Working through edits to a minibinder against a Roadblock/LAMTOR2 domain protein

Target, a Roadblock/LAMTOR2 domain-containing protein from Myxococcota (possibly one domain of a longer chain): MFAETLKKVCDNVDGGLGAIVMGLDGIAVETYTRQADRVDINTVAMEFSFILSQVRKASDTLKIGAFEELTVKAERLVLCARMLSPQYFLAVALAPEGNFGKCRYLMRLATPALTAQL
Starting binder, a minibinder of 86 residues: ASEDEKIARLARTIVDALADLLRDARRDGADDEDDDDKWLEADFRVRIKNPDDDPTWLDIDVRMRAPDDDDDDGALDVFMSARRRA

Computed backbone of the complex, before any changes:
């Protein structure tokens, strides 16, 4: 179920390189890699898990609201991340010219199915 | 604390975390990287207030890059803004 959903999101966005469901503790639940020579999605997601954890904690502590999404664009990669729960997130890596707008949309649509299995 | 003060504190947390990431990436990509290739742009979205009512988001945009010259190692050019959206 996780794997099928990850594949569907990653394959249906231009530039999709890989997708992962991971805990904020950096432990992967399920990984899909479309182009492993372009990205190590486990390592990338784990690095961002620390950032996501810090931002969620700060947002909660400051009572600003619920942290939902992060999009990071860098020279050779775009990473889209979306919180599934306080403890888990979905991340998709894209090529630099990838359609991150569609990616964020597809991730939002996939969230109920992923959240139901956590 | 005012909402503006809370947003500023969240933005600082974001800037600090991203700066650490960018500095680590510069060190790891030594051979083929030049200074112009070490940048990131990040967009954070926080859902403000009760999610059952009017959806309102706080968007925090951060842009960072290493200086063109490495005169001041570890220094970063940072631009940050925060906006509320309905």
């Amino acid at each position: 179920m996780f794997a099928e959903t990850l594949k569907k999101v990653c394959d249906n966005v231009d530039g999709g390189l890989g997708a992962i469901v991971m805990g904020l503790d950096g432990i992967a639940v399920e990984t899909y890699t479309r182009q492993a020579d372009r990205v190590d999605i486990n390592t990338v997601a784990m690095e961002f898990s620390f950032i996501l954890s810090q931002v969620r904690k700060a947002s909660d502590t400051l009572k600003i609201g619920a942290f939902e999404e992060l999009t990071v664009k860098a020279e050779r990669l775009v990473l889209c991340a979306r919180m599934l729960s306080p403890q888990y997130f979905l991340a998709v890596a894209l090529a630099p010219e990838g359609n991150f707008g569609k990616c964020r949309y597809l991730m939002r649509l996939a969230t109920p199915a992923l959240t139901a299995q956590l | 604390a005012s909402e503006d003060e809370k947003i500023a504190r969240l933005a600082r947390t974001i800037v600090d975390a991203l700066a650490d990431l960018l500095r680590d990436a510069r060190r790891d990509g030594a051979d083929d990287e030049d200074d112009d290739d070490k940048w990131l742009e990040a967009d954070f979205r926080v859902r403000i207030k009760n999610p059952d009512d009017d959806p309102t988001w706080l968007d925090i945009d951060v842009r960072m890059r290493a200086p063109d010259d490495d005169d001041d190692d570890g220094a970063l050019d940072v631009f940050m803004s925060a906006r509320r959206r309905a």

Every structure and every binding effect described here was computed, not measured.

The site on the target has two parts. One is a helix face, largely nonpolar, with Phe48, Ile51, Val55, Ala58, Ser59 and Leu62. The other is a strand, Ala66 to Ala74, with Glu68, Glu69 and Lys73 along it; Lys63 to Gly65 connect the two. In the starting model, the binder's helix 1 lay on the helix face through Leu10, Ile14, Ala17 and Leu21, while its strand 1 (residues 41 to 49) paired with the target strand through backbone hydrogen bonds. Each mutant below was built on the best design so far, the incumbent.

1. The first mutant carried Glu41Pro and Phe44Ile, both in strand 1. Predicted binding was greatly reduced, so the start remained the incumbent. Glu41 had made a backbone hydrogen bond and a salt bridge with the target's Lys73, and Phe44 had sat against Val55, Phe67 and Leu70. The mutant's placement was too uncertain to read new contacts. Proline is a poor fit for a paired strand, which may have contributed, but the two edits were not separated.

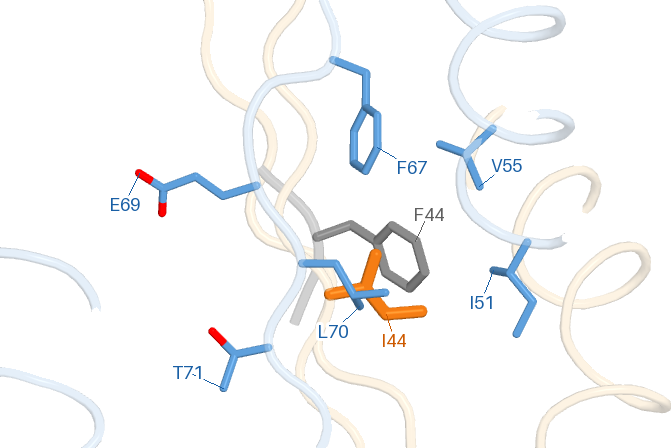
Close-up of Phe44Ile laid onto the earlier design's pose, with the old side chain gray, the new one orange and the target's Ile51, Val55, Phe67, Glu69, Leu70 and Thr71 blue. Each close-up shows one of several predicted models, with close polar atoms joined by dashes; some don't hold up in repeat predictions, and the text doesn't count them.

2. Next came Ala17Leu in helix 1 with Arg45Asn in strand 1. This mutant came out ahead in the prediction and became the incumbent. Ala17 had touched only Ile51; Leu17 reached Phe50, Ile51 and Gln54. Arg45 had been near the target's Arg104, a like charge, and its backbone had bonded to Glu68 and Glu69. Asn45 paired with Thr71 instead as the whole pose shifted. Losing that repulsion may have helped, though the larger leucine is an equally fair candidate.

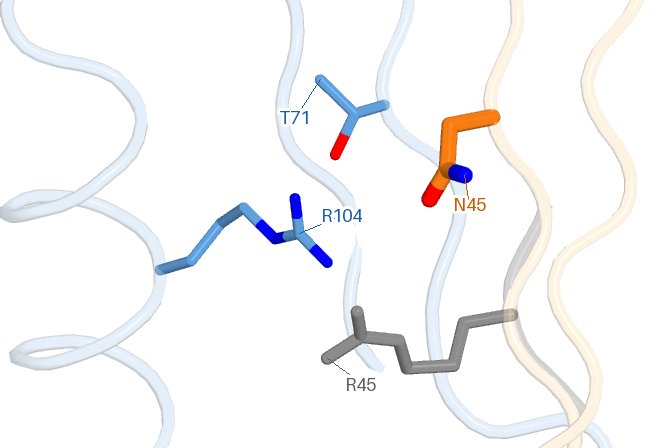
Close-up of Arg45Asn, with the old binder laid onto the new pose, beside the target's Thr71 and Arg104.

3. Leu17Tyr was then combined with Arg47Glu. By the model this mutant was far less likely to bind, and the incumbent stayed. Leu17 had been in contact with Phe50, Ile51 and Gln54. Arg47 had held Glu68 and Glu69 through its backbone, with its side chain near Arg104 and Arg108. On charge alone, glutamate might seem welcome beside those arginines, yet no dependable pose emerged, and the contacts do not explain why.

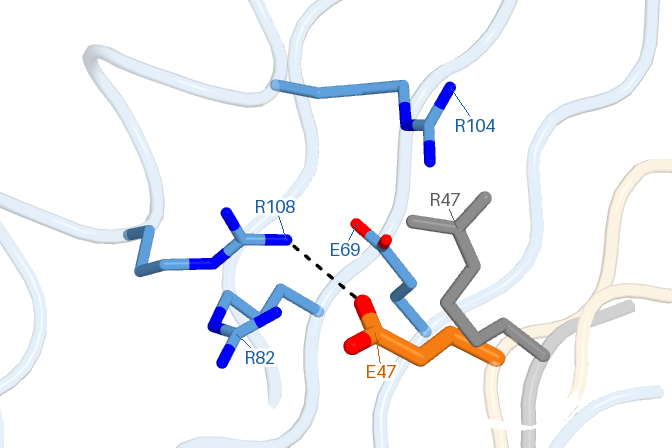
Close-up of Arg47Glu with the target's Glu69, Arg82, Arg104 and Arg108.

4. Leu17Tyr appeared again, this time with Asp43Leu in strand 1. Predicted affinity was much lower, and the incumbent was kept. Asp43 had made a backbone hydrogen bond with Lys73, while Leu17 had the helix contacts already described. Tyrosine is bulkier and more polar than leucine, so it may have suited that nonpolar patch less well. With the mutant's pose unreliable, neither edit can be singled out.

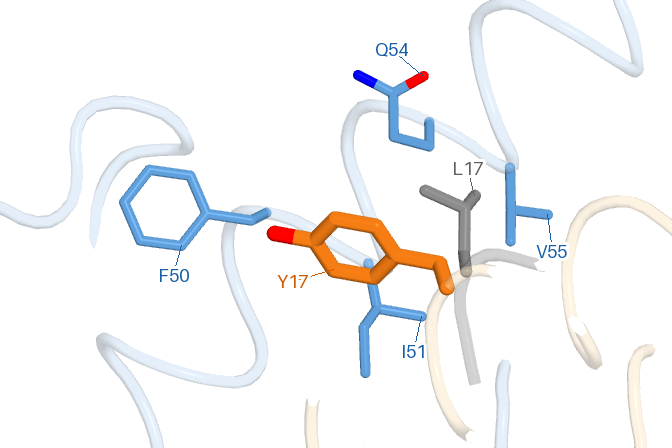
Close-up of Leu17Tyr with the target's Phe50, Ile51, Gln54 and Val55.

5. Asp43Leu returned with two conservative strand edits, Ile48Val and Lys49Arg. Predicted binding dropped heavily, leaving the incumbent in place. Ile48 had been buried against Ile64, Gly65, Ala66 and Phe67; Lys49 had bonded to Ala66 through its backbone and lain along Glu68. Since both of those edits preserve the character of the side chain, Asp43Leu looks the likelier problem, but that is only an inference from an uncertain model.

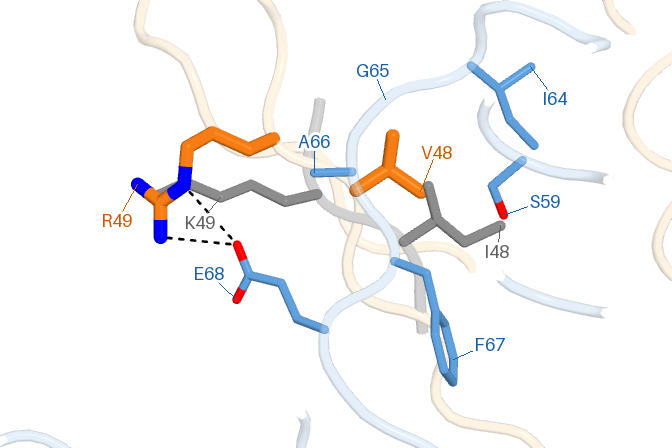
Close-up of Ile48Val and Lys49Arg with the target's Ser59, Ile64, Gly65, Ala66, Phe67 and Glu68.

6. This mutant joined Leu10Phe in helix 1 to Glu41Asp and Ile48Val in strand 1. Predicted binding improved, and it became the incumbent. Leu10 had met Ala58 and Ile64; Phe10 covered Val55, Ala58, Ser59, Leu62 and Ile64, a gain that plausibly reflects its larger nonpolar ring. Val48 kept all the contacts of Ile48, and residue 41 stayed marginal. Ile48Val, present in the previous failure, was therefore tolerable in this company.

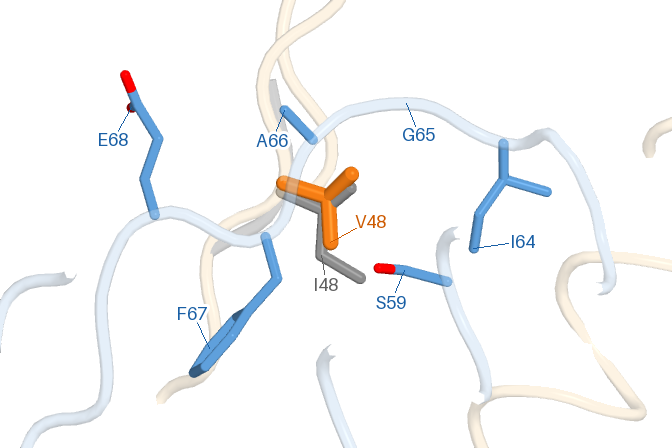
Close-up of Ile48Val with the target's Ser59, Ile64, Gly65, Ala66, Phe67 and Glu68.

7. Leu21Phe, near the end of helix 1, was paired with Val46Gln in strand 1. The prediction put this mutant far behind, so the incumbent held. Leu21 had rested on the target's Phe48, and Val46 on Phe67. Glutamine offers a polar group where a nonpolar one had met an aromatic ring, which may have hurt. The model gave no trustworthy replacement contacts, and the share owed to Leu21Phe is unknown.

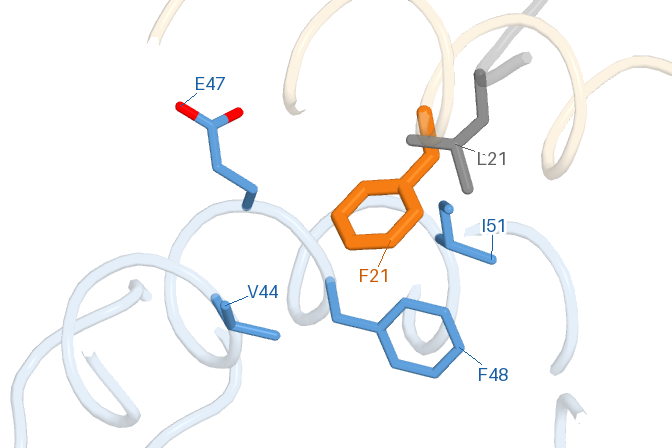
Close-up of Leu21Phe with the target's Val44, Glu47, Phe48 and Ile51.

8. Three edits followed: Phe10Met, Ala42Tyr and Asn45Ser. Predicted affinity was far lower, and the incumbent survived. Met10 kept most of the neighbors of Phe10 but lost Leu62. Tyr42 still touched Ala74, Ser45 still paired with Thr71, and the binder's Lys38 even gained a salt bridge with Glu75. Those modest changes do not account for so large a fall.

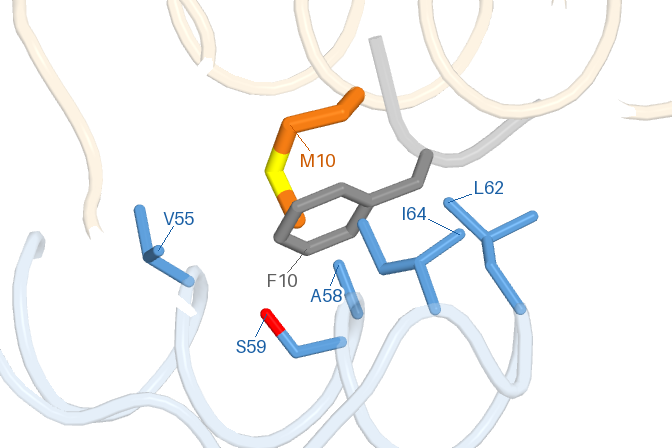
Close-up of Phe10Met with the target's Val55, Ala58, Ser59, Leu62 and Ile64.

9. A mutant with Lys6Met, Phe44Met, Arg47Glu and Asn50Tyr came next. It was much less likely to bind, by the model, and was dropped. Lys6 had touched Ile64, Phe44 had sat on Leu70 and Val72, and Arg47 had bonded through its backbone to Glu68 and Glu69; Asn50 had only grazed Ile64. Arg47Glu had now been in two heavy losses, each time with other edits and without a reliable pose.

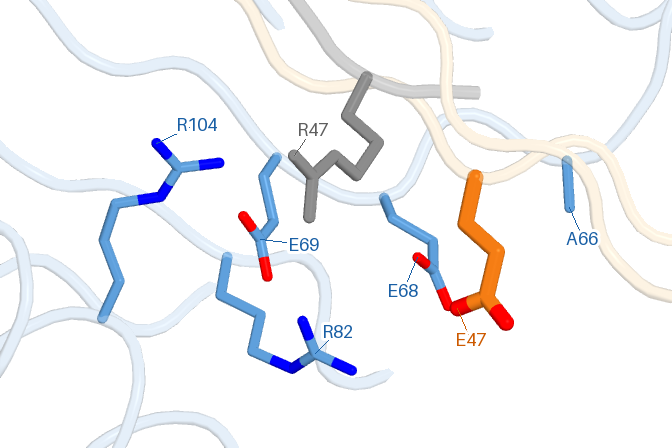
Close-up of Arg47Glu laid onto the earlier design's pose, with the target's Ala66, Glu68, Glu69, Arg82 and Arg104.

10. Ile14Val, Phe44Met and Val48Pro were tried together. Predicted binding was reduced, though less drastically than in the mutant before, and the incumbent stayed. The pose shifted: Met44 moved to Val55, Phe67 and Leu70, and the backbone bonds of Asp43 to Lys73 and of Asn45 to Thr71 disappeared. Pro48 lost all four contacts of Val48. Proline's rigid backbone may have disturbed the strand, but the edits were not isolated.

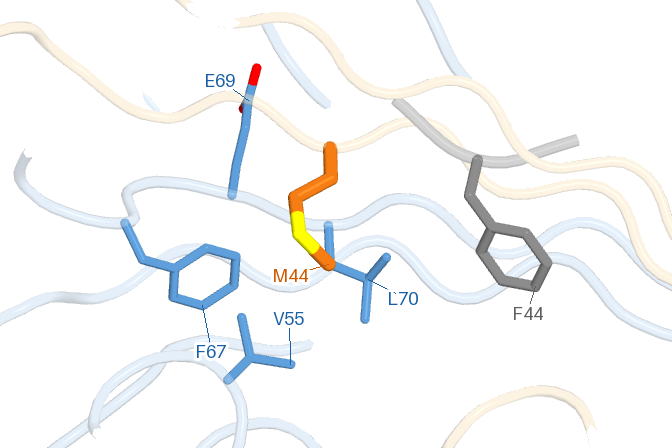
Close-up of Phe44Met, with the old binder laid onto the new pose, beside the target's Val55, Phe67, Glu69 and Leu70.

11. Phe10Ile, Phe44Leu and Asn50Phe made up this mutant. It fell far behind in the prediction, and the incumbent was retained. Both phenylalanines had broad nonpolar contacts, Phe10 on the target's helix and Phe44 on Leu70 and Val72. Swapping each for a smaller aliphatic residue probably gave up contact area, although the pose was too unsure to confirm it, and Asn50Phe may have played a part.

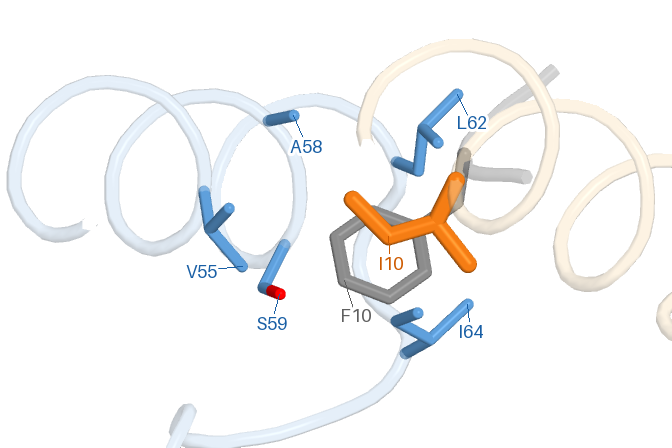
Close-up of Phe10Ile with the target's Val55, Ala58, Ser59, Leu62 and Ile64.

12. Here the edits were Asp28Arg, Lys38Arg, Lys49Arg and Asn50Thr. Predicted affinity was higher, and the mutant took over as the incumbent. Asp28 had been near the target's Glu47, acid facing acid; Arg28 formed a salt bridge with it, the clearest candidate for the gain. Arg38 settled on Arg76, Arg49 kept both contacts of Lys49, and Thr50 remained peripheral. Trp57 also gained a hydrogen bond to Glu68, while Lys6 lost Ile64.

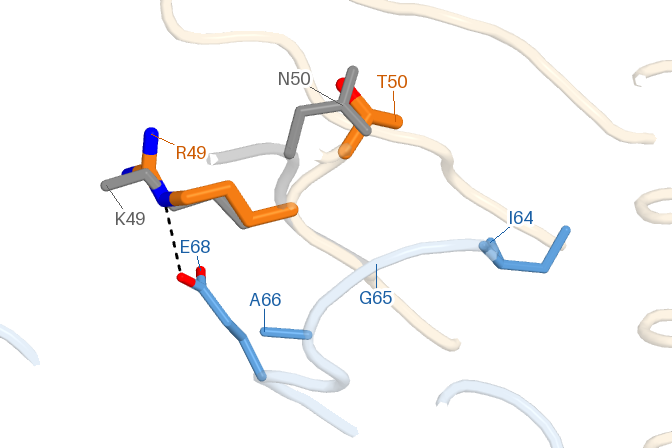
Close-up of Lys49Arg and Asn50Thr with the target's Ile64, Gly65, Ala66 and Glu68.

13. Asp37His, Ala42Trp, Asp43Trp and Val48Phe brought three large aromatics into strand 1. The result was a large predicted loss, so nothing was carried forward. On paper contacts grew: Trp42 added Val72, Trp43 reached Thr71, Lys73 and Phe100 while keeping its backbone bond, and Phe48 added Ser59. Crowding is possible, but the contacts themselves do not show why the mutant did so badly.

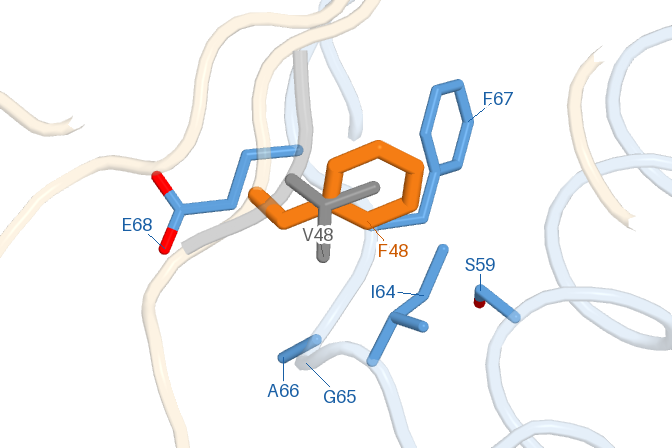
Close-up of Val48Phe with the target's Ser59, Ile64, Gly65, Ala66, Phe67 and Glu68.

14. Leu21Ile, Asp37Asn, Ala42Gly and Asp43Gly went the other way on size. Predicted binding was again greatly reduced, and the incumbent remained. Ile21 kept Phe48 but lost Ile51, and Gly42 gave up Ala74. Gly43 retained the backbone bond to Lys73, and residue 37 touched nothing before or after. Glycine's flexibility may have loosened the strand, though the four edits cannot be told apart.

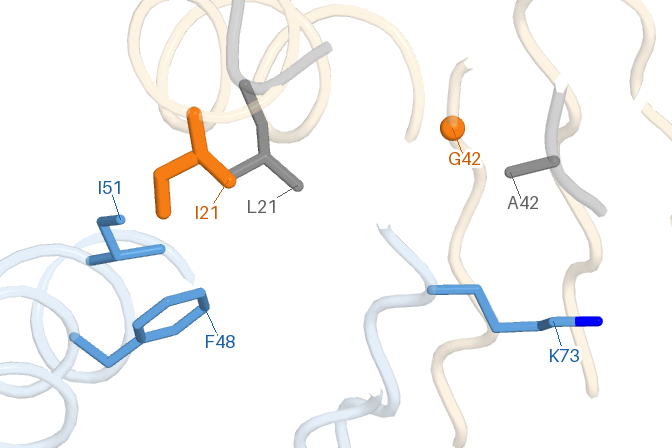
Close-up of Leu21Ile and Ala42Gly, with the old binder laid onto the new pose, beside the target's Phe48, Ile51 and Lys73.

15. Phe10Val, Asp41Trp and Arg47Lys formed the next mutant. The model rated it far less likely to bind, and the incumbent was unchanged. Val10 lost Val55 and Ser59, consistent with its smaller size. Trp41 gained Lys73, Ala74 and Glu75, and Lys47 kept its backbone bonds to Glu68 and Glu69. The new tryptophan contacts were thus not enough to rescue the combination.

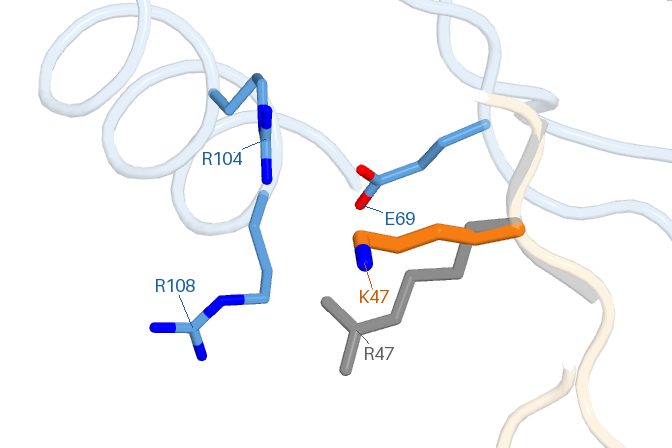
Close-up of Arg47Lys with the target's Glu69, Arg104 and Arg108.

16. Glu33Ser and Asp37Gly were both loop edits. Predicted binding was essentially unchanged, so the incumbent stayed. Neither residue had a steady contact with the target before or after, which fits the flat result.

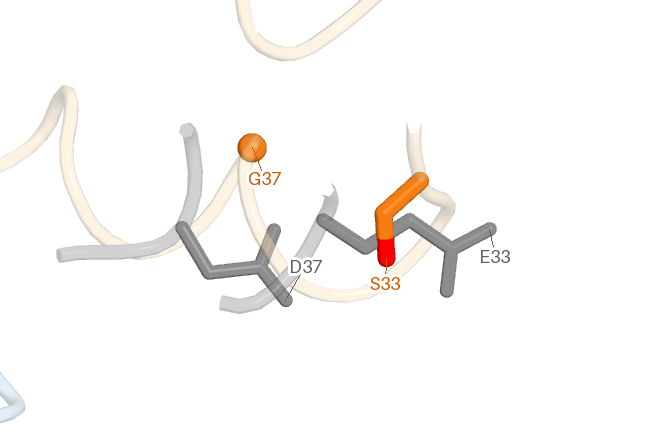
Close-up of Asp37Gly and Glu33Ser, with no target residue close enough to be drawn.

17. Lys6Arg in helix 1, Asp41Trp in strand 1 and Ala82Val in strand 3 were combined. This mutant was predicted to bind better, and it became the incumbent. The Arg6 side chain made a hydrogen bond to the backbone of Leu62, where Lys6 had only brushed past. Asp41 had been near the like-charged Glu75; Trp41 lay on Lys73, Ala74 and Glu75 instead. Relief of that repulsion may have helped. Val82 touched nothing on the target.

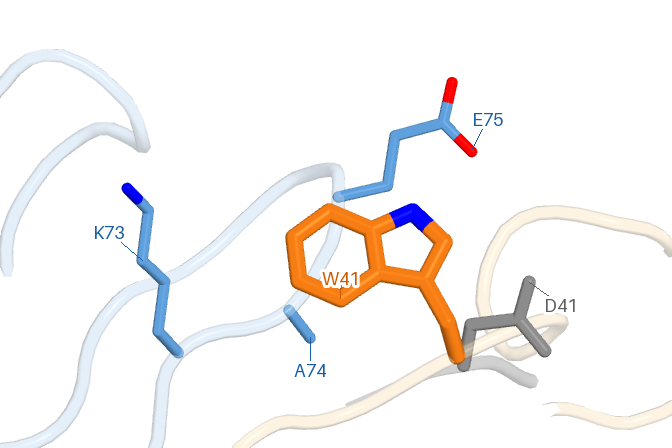
Close-up of Asp41Trp with the target's Lys73, Ala74 and Glu75.

18. Arg6Lys reversed one of those edits, alongside Ala8Glu and Phe44Ile. Predicted affinity was lower, and the incumbent was kept. Lys6 touched Leu62 and Ile64 but lost the hydrogen bond, while Ile44 held Val72 and let go of Leu70, as might be expected of a smaller side chain. Glu8 had no contact. Phe10 also lost Leu62, so the loss has several possible sources.

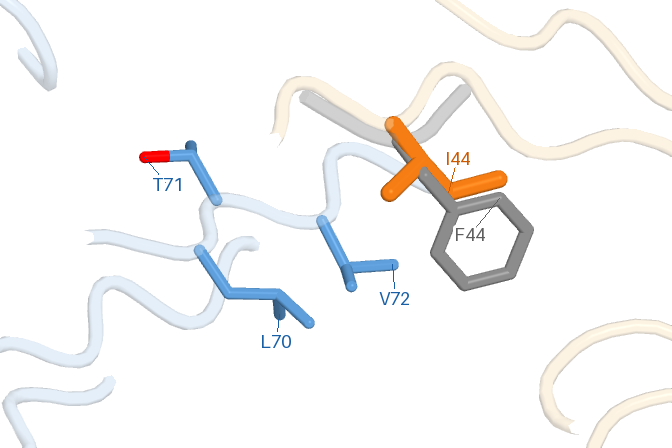
Close-up of Phe44Ile with the target's Leu70, Thr71 and Val72.

19. Leu17Glu was joined with Arg49Phe. Predicted binding fell sharply, and the incumbent stood. Glu17 still reached Ile51 and Gln54, but it put a charge on a largely nonpolar face. Phe49 kept the backbone bond to Ala66 and lost the contact with Glu68, an acid that arginine's positive charge suits better. Either change could plausibly have hurt.

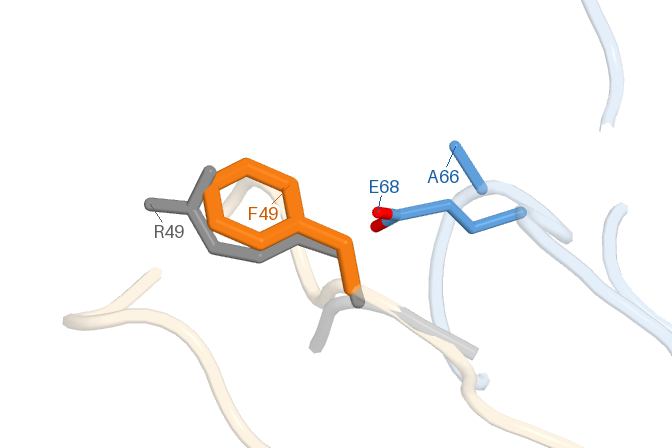
Close-up of Arg49Phe with the target's Ala66 and Glu68.

The best design overall was the mutant from paragraph 17, with predicted binding far better than the start: ASEDERIARFARTIVDLLADLLRDARRRGADDEDDDDRWLWADFNVRVRTPDDDPTWLDIDVRMRAPDDDDDDGALDVFMSVRRRA

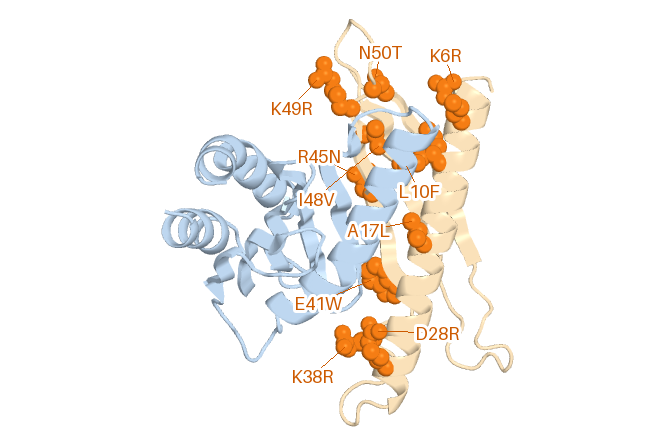
The whole final complex, with the target pale blue, the binder pale orange and the side chains that differ from the start shown as orange spheres.

What does this target want from a binder? The predictions favor a nonpolar helix against Phe48, Ile51, Val55, Ala58 and Leu62. Position 10 did best as phenylalanine; methionine, isoleucine and valine all appeared in much weaker mutants. Leucine is the safest choice at 17, where tyrosine and glutamate accompanied large losses, and at 21, where phenylalanine and isoleucine did. At 6, arginine is favored for its bond to the Leu62 backbone, and at 28 for its salt bridge with Glu47.

On the strand, the predictions favor keeping Phe44 over Leu70 and Val72, since isoleucine, leucine and methionine never came out ahead. They also favor aspartate at 43, arginine at 47, a compact nonpolar residue such as valine at 48, and lysine or arginine at 49 beside Glu68. Tryptophan at 41 was in one failure and one success, so its value depends on its company or remains unproven. Avoid proline within the strand, acids near Glu47 or Glu75, and bulky or glycine replacements at 42 and 43. Nearly all of these edits were tested in groups, so they are leanings to test one at a time, not settled rules.